Student: The target is a DUF7793 domain-containing protein from Brumimicrobium.

Target sequence: MKNKVEFDSPVAHIIKDERGFFLFTLKDTTSVYDLEETRQQFDFFINNSNGKPYKVLMDATGSFTFPTEEAFEYFFEHNKEVNKTAIVVTSLPMQLLMGHMLKHERTTNTKLFKSRDEAVEWLTSSLL

Starting nanobody, with residues numbered sequentially along each chain: QVQLVESGGGLVQPGGSLRLSCAASRSISSIIVVGWYRQAPGKERESVASHGSDGSTAYADSVKGRFTISRDNAKNTVYLQMNSLKPEDTAVYYCTTASRRIRRFSWGQGTQVTVSS

Modelled complex:
Amino acid sequence: MKNKVEFDSPVAHIIKDERGFFLFTLKDTTSVYDLEETRQQFDFFINNSNGKPYKVLMDATGSFTFPTEEAFEYFFEHNKEVNKTAIVVTSLPMQLLMGHMLKHERTTNTKLFKSRDEAVEWLTSSLL
Amino acid sequence: QVQLVESGGGLVQPGGSLRLSCAASRSISSIIVVGWYRQAPGKERESVASHGSDGSTAYADSVKGRFTISRDNAKNTVYLQMNSLKPEDTAVYYCTTASRRIRRFSWGQGTQVTVSS
């Protein structure tokens, strides 16, 4: 049971990365990314962050799945401003869809990137 | 929920043009994004073009300047105009849509485009 912190569901695989963020891999699945899945993901982040601000790198490059409306709303209601989420998407439809949804929410702590390197740089930046 | 039917594929010579159509079974005015993907034999599916409800567009680098995506909400149809076609464009082309309430993209059955002498 060693030093590995891991969340695994039909929708997502999440581990703590040695660079100081959760590495969230979104699976290409027919399972529904619903409210219950999202609550479990947030419980995982909270239970494994020791009450400190946390950072998430979401790799969505291999998936055409995205949250239900209720799951999406839950994310923005519970994603505190001190926590950062970087979302990596390379497919053009996913870029437009996620960009549209994020612009609607007017968030500054969740951003889209086309490059994993740029996402990591933003997540590990001291600038807030 | 949304059924998508692609058409307009076929055999064309290099340098030629084709216009693909994607007819939707329901109004596309509520759809946030529409797009085109393609898959060649033995290769992974790749995105080609997308069109957002706000009028924004995006294209793969390999097709910029040659392909144009458009939508006609009154006809519930999405188009992909393909000019200056190359053998590398040979693939099955799929139309896709996503809306705020759909938990994943809807896909059509695909239409074959073959670019060969």

All structures and binding effects here are computed predictions rather than measurements.

If we make A98F, do we lose affinity?

Tutor: No, we are predicted to gain it. The starting nanobody has no reliable placement on the target, whereas the mutant settles with Phe98, in CDR3, against the target's Phe66 and Leu97. The ring probably supplies a hydrophobic anchor that alanine is too short to provide. This mutant becomes the baseline.

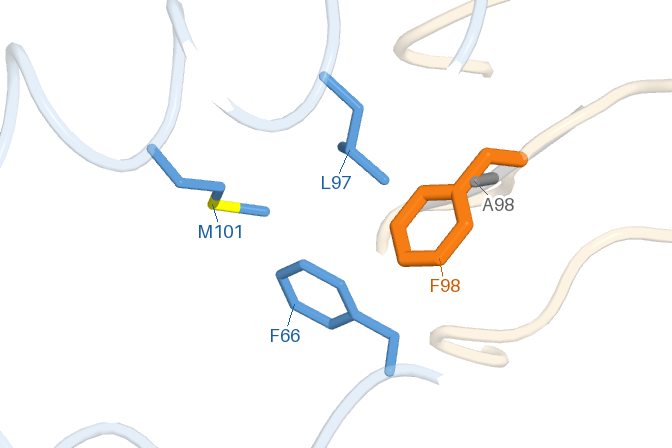
A98F, with the old side chain in gray, the new one in orange, and target residues Phe66, Leu97 and Met101 in blue. Throughout, dashed lines are the polar contacts of just the one model drawn; the description keeps to bonds found in a majority of the models.

Student: Does F105W strengthen binding to the target?

Tutor: Yes, predicted binding strengthens greatly. Both side chains at this CDR3 position lie against the target's Phe64, Pro93, Met94 and Leu97. Since the partners are unchanged, the likely explanation is that tryptophan's larger ring system covers the same nonpolar patch more fully. F105W joins the baseline.

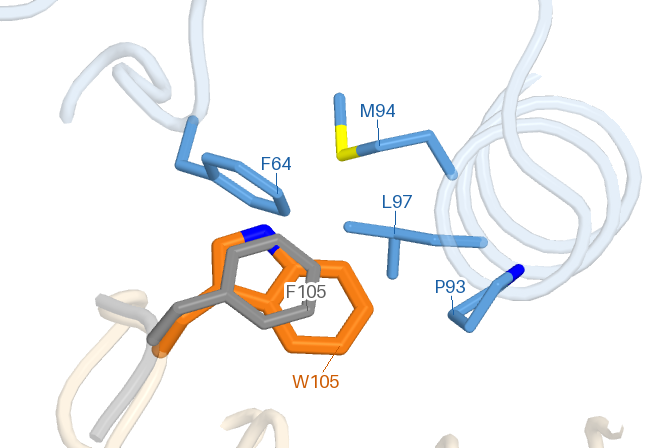
F105W with target residues Phe64, Pro93, Met94 and Leu97.

Student: With S50Y, would you call the result a stronger or weaker binder?

Tutor: Weaker, by prediction. Tyr50 in CDR2 touches the target's Leu92 and Pro93, as serine does, but the binder's framework Tyr37 loses its contacts with target Phe64 and Ser91, including a hydrogen bond to Ser91. The added bulk may push that part of the interface apart. Ser50 stays.

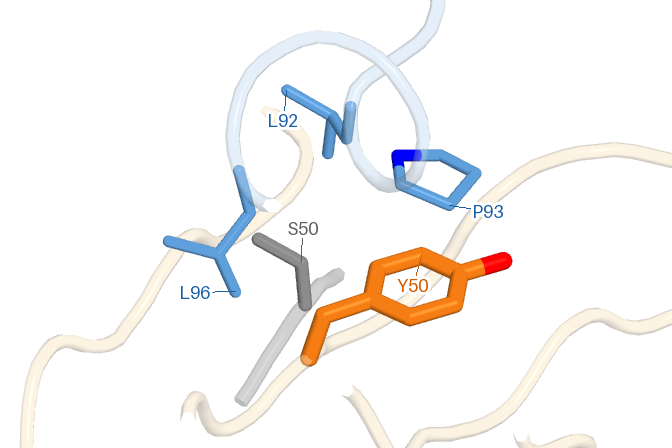
S50Y with target residues Leu92, Pro93 and Leu96.

Student: Tell me whether G52R/R103K raises, lowers or preserves binding.

Tutor: It lowers predicted binding sharply, leaving no convincing complex. In the baseline, Gly52 in CDR2 grazes target Leu96, while Arg103 in CDR3 lies along target Phe66, Thr68 and Glu69 and hydrogen-bonds to the backbone of Pro67. Either change could be responsible, and neither is kept.

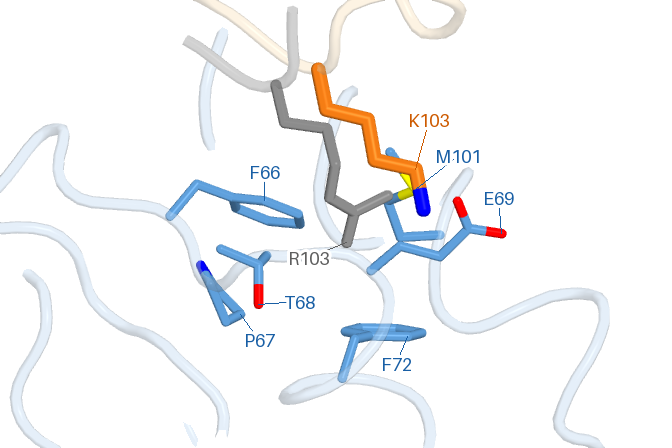
R103K, laid onto the earlier design's pose, with target residues including Phe66, Pro67, Thr68 and Glu69.

Student: Is V33T an upgrade over the baseline?

Tutor: No, it is a predicted downgrade. Val33 in CDR1 meets the target's Pro93, Leu96 and Leu97, and threonine retains only Pro93. The shapes are similar, so trading a methyl for a hydroxyl probably suits this hydrophobic helix poorly. We keep valine.

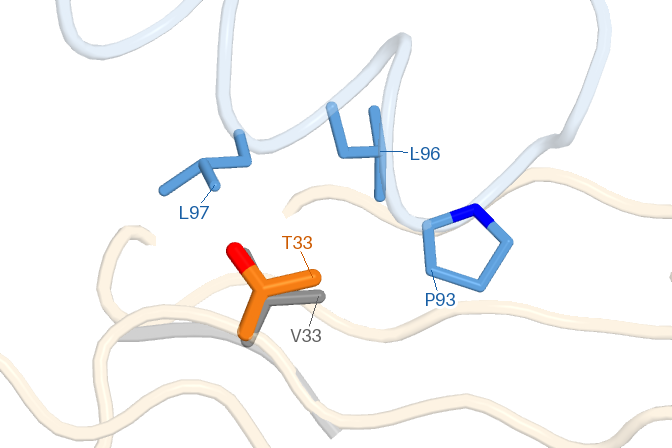
V33T with target residues Pro93, Leu96 and Leu97.

Student: If we make I32L/D54S, do we lose affinity?

Tutor: Yes, predicted affinity falls. Ile32 in CDR1 contacts target Leu97 and His100, but leucine here reaches only His100. In CDR2, Asp54 forms a salt bridge with the target's Lys103, while the uncharged serine finds no lasting partner. Both losses could matter, and the pair is dropped.

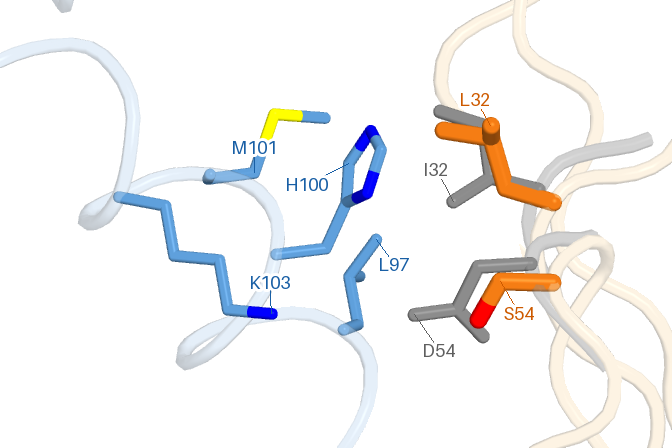
I32L/D54S with target residues Leu97, His100, Met101 and Lys103.

Student: Does R103V strengthen binding?

Tutor: No, modelled binding gets weaker. Valine still touches target Phe66 and Thr68 but gives up Glu69 and the hydrogen bond to Pro67. The binder's Ser50 and Trp105 gain hydrogen bonds to the target backbone at Leu92 and Phe64, respectively, apparently without making up the loss. Arginine stays.

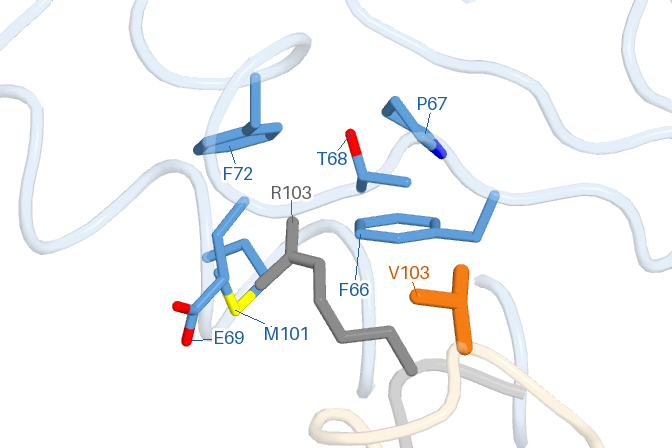
R103V with target residues including Phe66, Pro67, Thr68 and Glu69.

Student: Would G52N/A58R give a stronger or weaker binder?

Tutor: Neither; the prediction is comparable to before. Gly52 and Ala58 in CDR2 only brush the target. Asn52 rests on target Leu96 and hydrogen-bonds to His100, and Arg58 rests on target Leu92 and Leu96 and hydrogen-bonds to Gln95. The cost of taking these polar groups out of water may cancel the added contacts. The baseline stands.

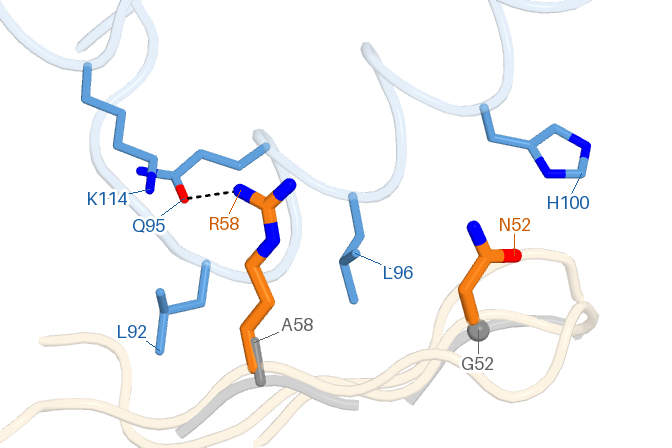
G52N/A58R with target residues including Leu92, Gln95, Leu96 and His100.

Student: Does R103I raise, lower or preserve binding?

Tutor: It lowers computed binding a great deal. Of arginine's partners on the target, isoleucine holds only Phe66. Like valine, it lacks the reach and the side-chain hydrogen-bond donors that seem useful along this stretch, so it is not adopted.

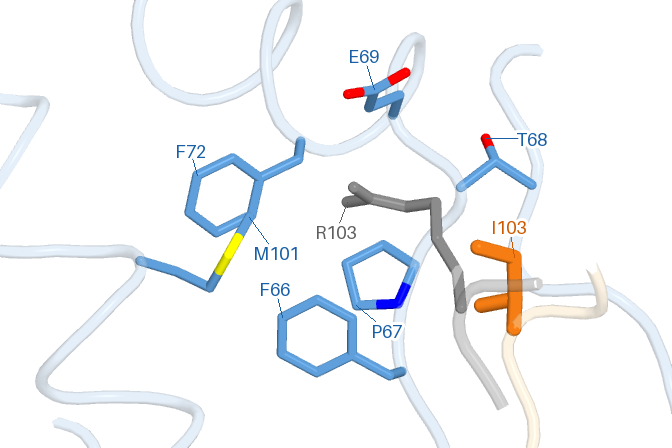
R103I with target residues including Phe66, Pro67, Thr68 and Glu69.

Student: Is S50H/W105Y an upgrade?

Tutor: No, it is a large predicted downgrade, with no dependable binding pose. Histidine may crowd the spot where Ser50 meets target Leu92 and Pro93, and tyrosine offers a smaller, hydroxyl-bearing ring to the patch under Trp105. Their effects cannot be separated, and both are discarded.

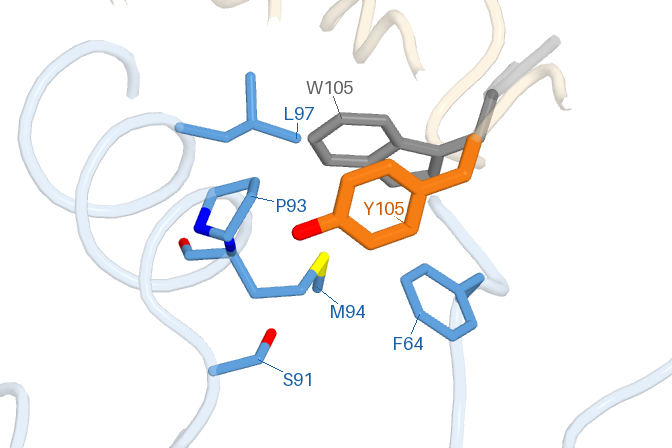
W105Y, laid onto the earlier design's pose, with target residues Phe64, Ser91, Pro93, Met94 and Leu97.

Student: If we make W105V, do we lose affinity?

Tutor: Yes, predicted affinity falls steeply, and the nanobody can no longer be placed reliably. Valine is hydrophobic but presumably too small to span target Phe64, Pro93, Met94 and Leu97 as tryptophan does. Trp105 remains.

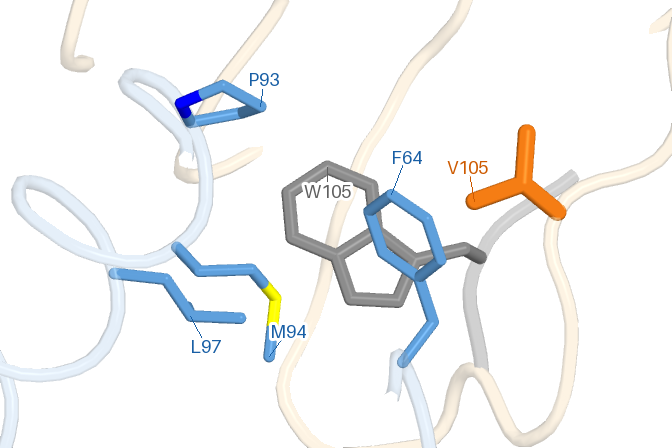
W105V with target residues Phe64, Pro93, Met94 and Leu97.

Student: Does V33S strengthen binding?

Tutor: No, binding is expected to get much weaker, and no clear pose emerges. Serine is polar like threonine and has even less carbon to offer target Pro93, Leu96 and Leu97. Together, the two mutants suggest that valine's nonpolar bulk matters, and we retain it.

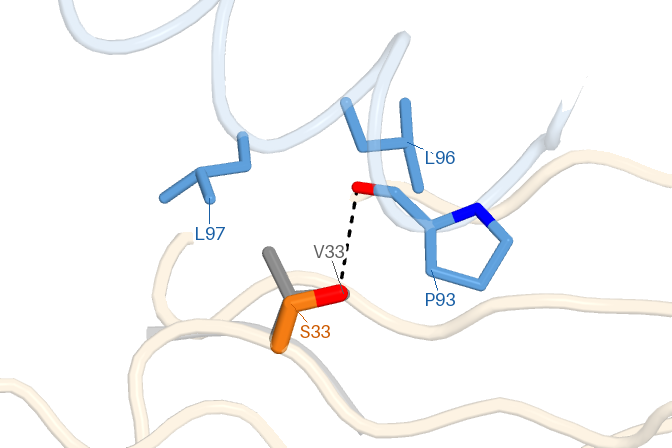
V33S with target residues Pro93, Leu96 and Leu97.

Student: Would you call the F98M mutant stronger or weaker?

Tutor: Weaker, in the prediction. In the current baseline, Phe98 reaches target Met101 as well as Phe66 and Leu97, and methionine loses the Met101 contact. A flexible chain probably fills this space less well than a broad, rigid ring. Phe98 stays.

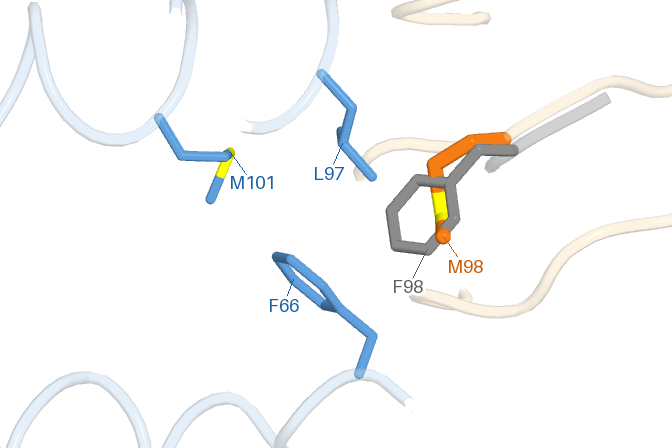
F98M with target residues Phe66, Leu97 and Met101.

Student: Tell me whether Y59R raises, lowers or preserves binding.

Tutor: It roughly preserves predicted binding. Either residue at this CDR2 position only skims target Leu92, which suggests a peripheral role. The binder's Arg103 also loses contact with target Thr68, at no evident cost. The baseline is unchanged.

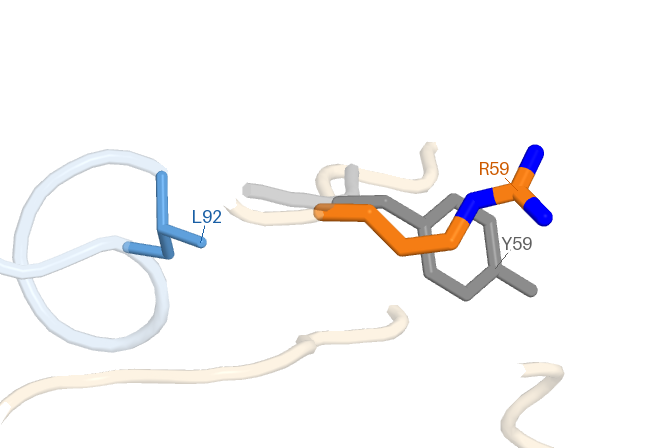
Y59R with target residue Leu92.

Student: Is I32L/W105F an upgrade over the baseline?

Tutor: No, it is a major predicted downgrade. Leu32 keeps target Leu97 but loses His100, while Phe105 has the same partners as tryptophan. The earlier gain from F105W makes its reversal the likelier cause, although this mutant does not isolate it. We keep neither change.

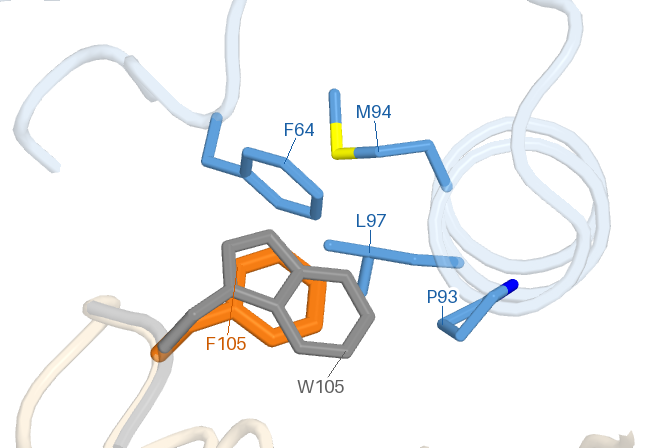
W105F with target residues Phe64, Pro93, Met94 and Leu97.

Student: If we make I32L/G52L, do we lose affinity?

Tutor: No, the prediction is a gain. Here Leu32 retains both target Leu97 and His100, and Leu52 leans on His100, where glycine only grazes Leu96. The binder's Ala58 picks up contact with target Leu96 as Val33 loses it. Better cover around the target's histidine may explain the gain, but neither change is tested alone. Both enter the baseline.

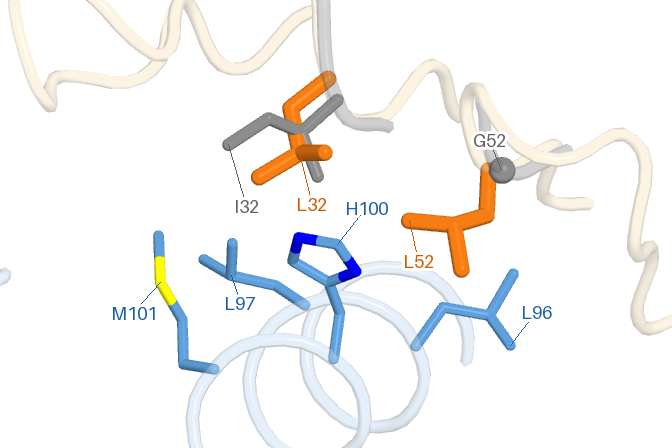
I32L/G52L with target residues Leu96, Leu97, His100 and Met101.

Student: Does S50Y strengthen binding on this new baseline?

Tutor: No, modelled binding gets far weaker. Tyrosine keeps serine's contacts with target Leu92, Pro93 and Leu96. However, the binder's Val33 loses target Pro93, and its Tyr37 again loses target Phe64 and the hydrogen bond to Ser91. A large residue here seems to dislodge its neighbours, so serine stays.

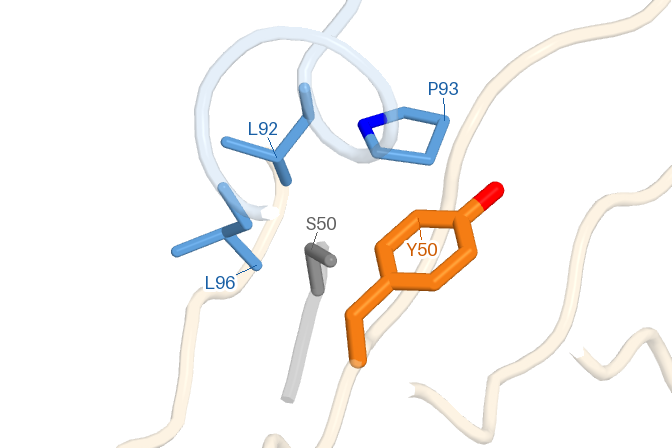
S50Y with target residues Leu92, Pro93 and Leu96.

Student: Would I31F make a stronger or weaker binder?

Tutor: Weaker, as computed. Neither side chain at this CDR1 position touches the target consistently, so the contacts do not explain the result. Ile31 is retained.

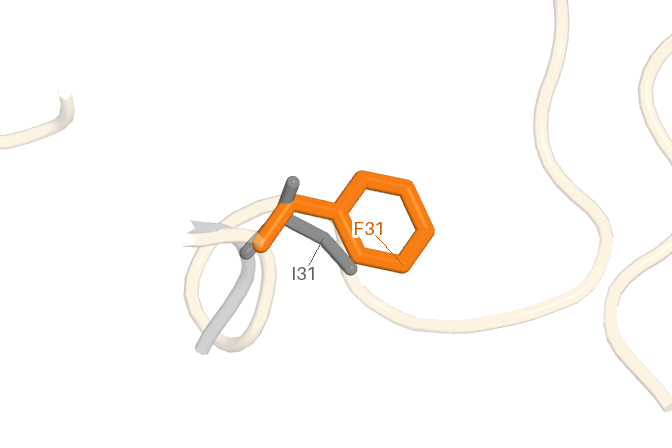
I31F, with no target residue close enough to be drawn.

Student: Which design comes out best overall?

Tutor: The one carrying I32L/G52L/A98F/F105W. It is predicted to bind far better than the start, with moderate confidence in its modelled interface.

Its sequence is: QVQLVESGGGLVQPGGSLRLSCAASRSISSILVVGWYRQAPGKERESVASHLSDGSTAYADSVKGRFTISRDNAKNTVYLQMNSLKPEDTAVYYCTTFSRRIRRWSWGQGTQVTVSS

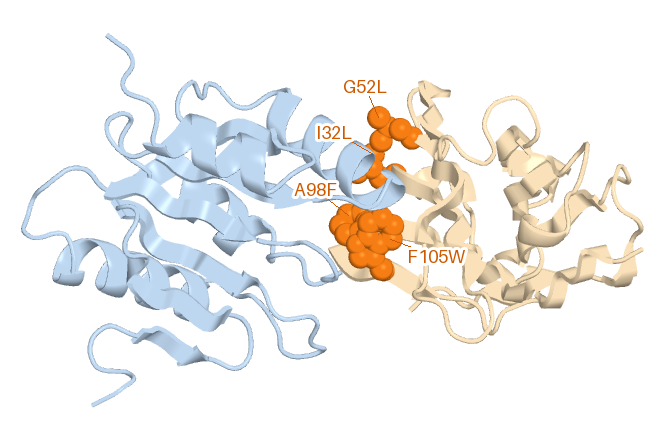
The final complex, with the target in pale blue, the binder in pale orange, and side chains that differ from the start as orange spheres.

Student: What does this target want from a binder?

Tutor: The predictions favor large aromatic residues in CDR3: Trp105 over target Phe64, Pro93, Met94 and Leu97, and Phe98 against target Phe66 and Leu97. Beside them, the binder's position 103 does best with arginine, which is long and can hydrogen-bond to the target backbone at Pro67.

Along the target helix, they favor nonpolar Val33, with Leu32 and Leu52 together around target His100. A small residue at binder position 50 seems to let framework Tyr37 keep its hold on target Phe64 and Ser91.

In the binder, they argue against smaller residues at 98 or 105, polar ones at 33, short branched ones at 103 and bulky ones at 50. Adding hydrogen bonds through Asn52 and Arg58 together brings no clear predicted benefit.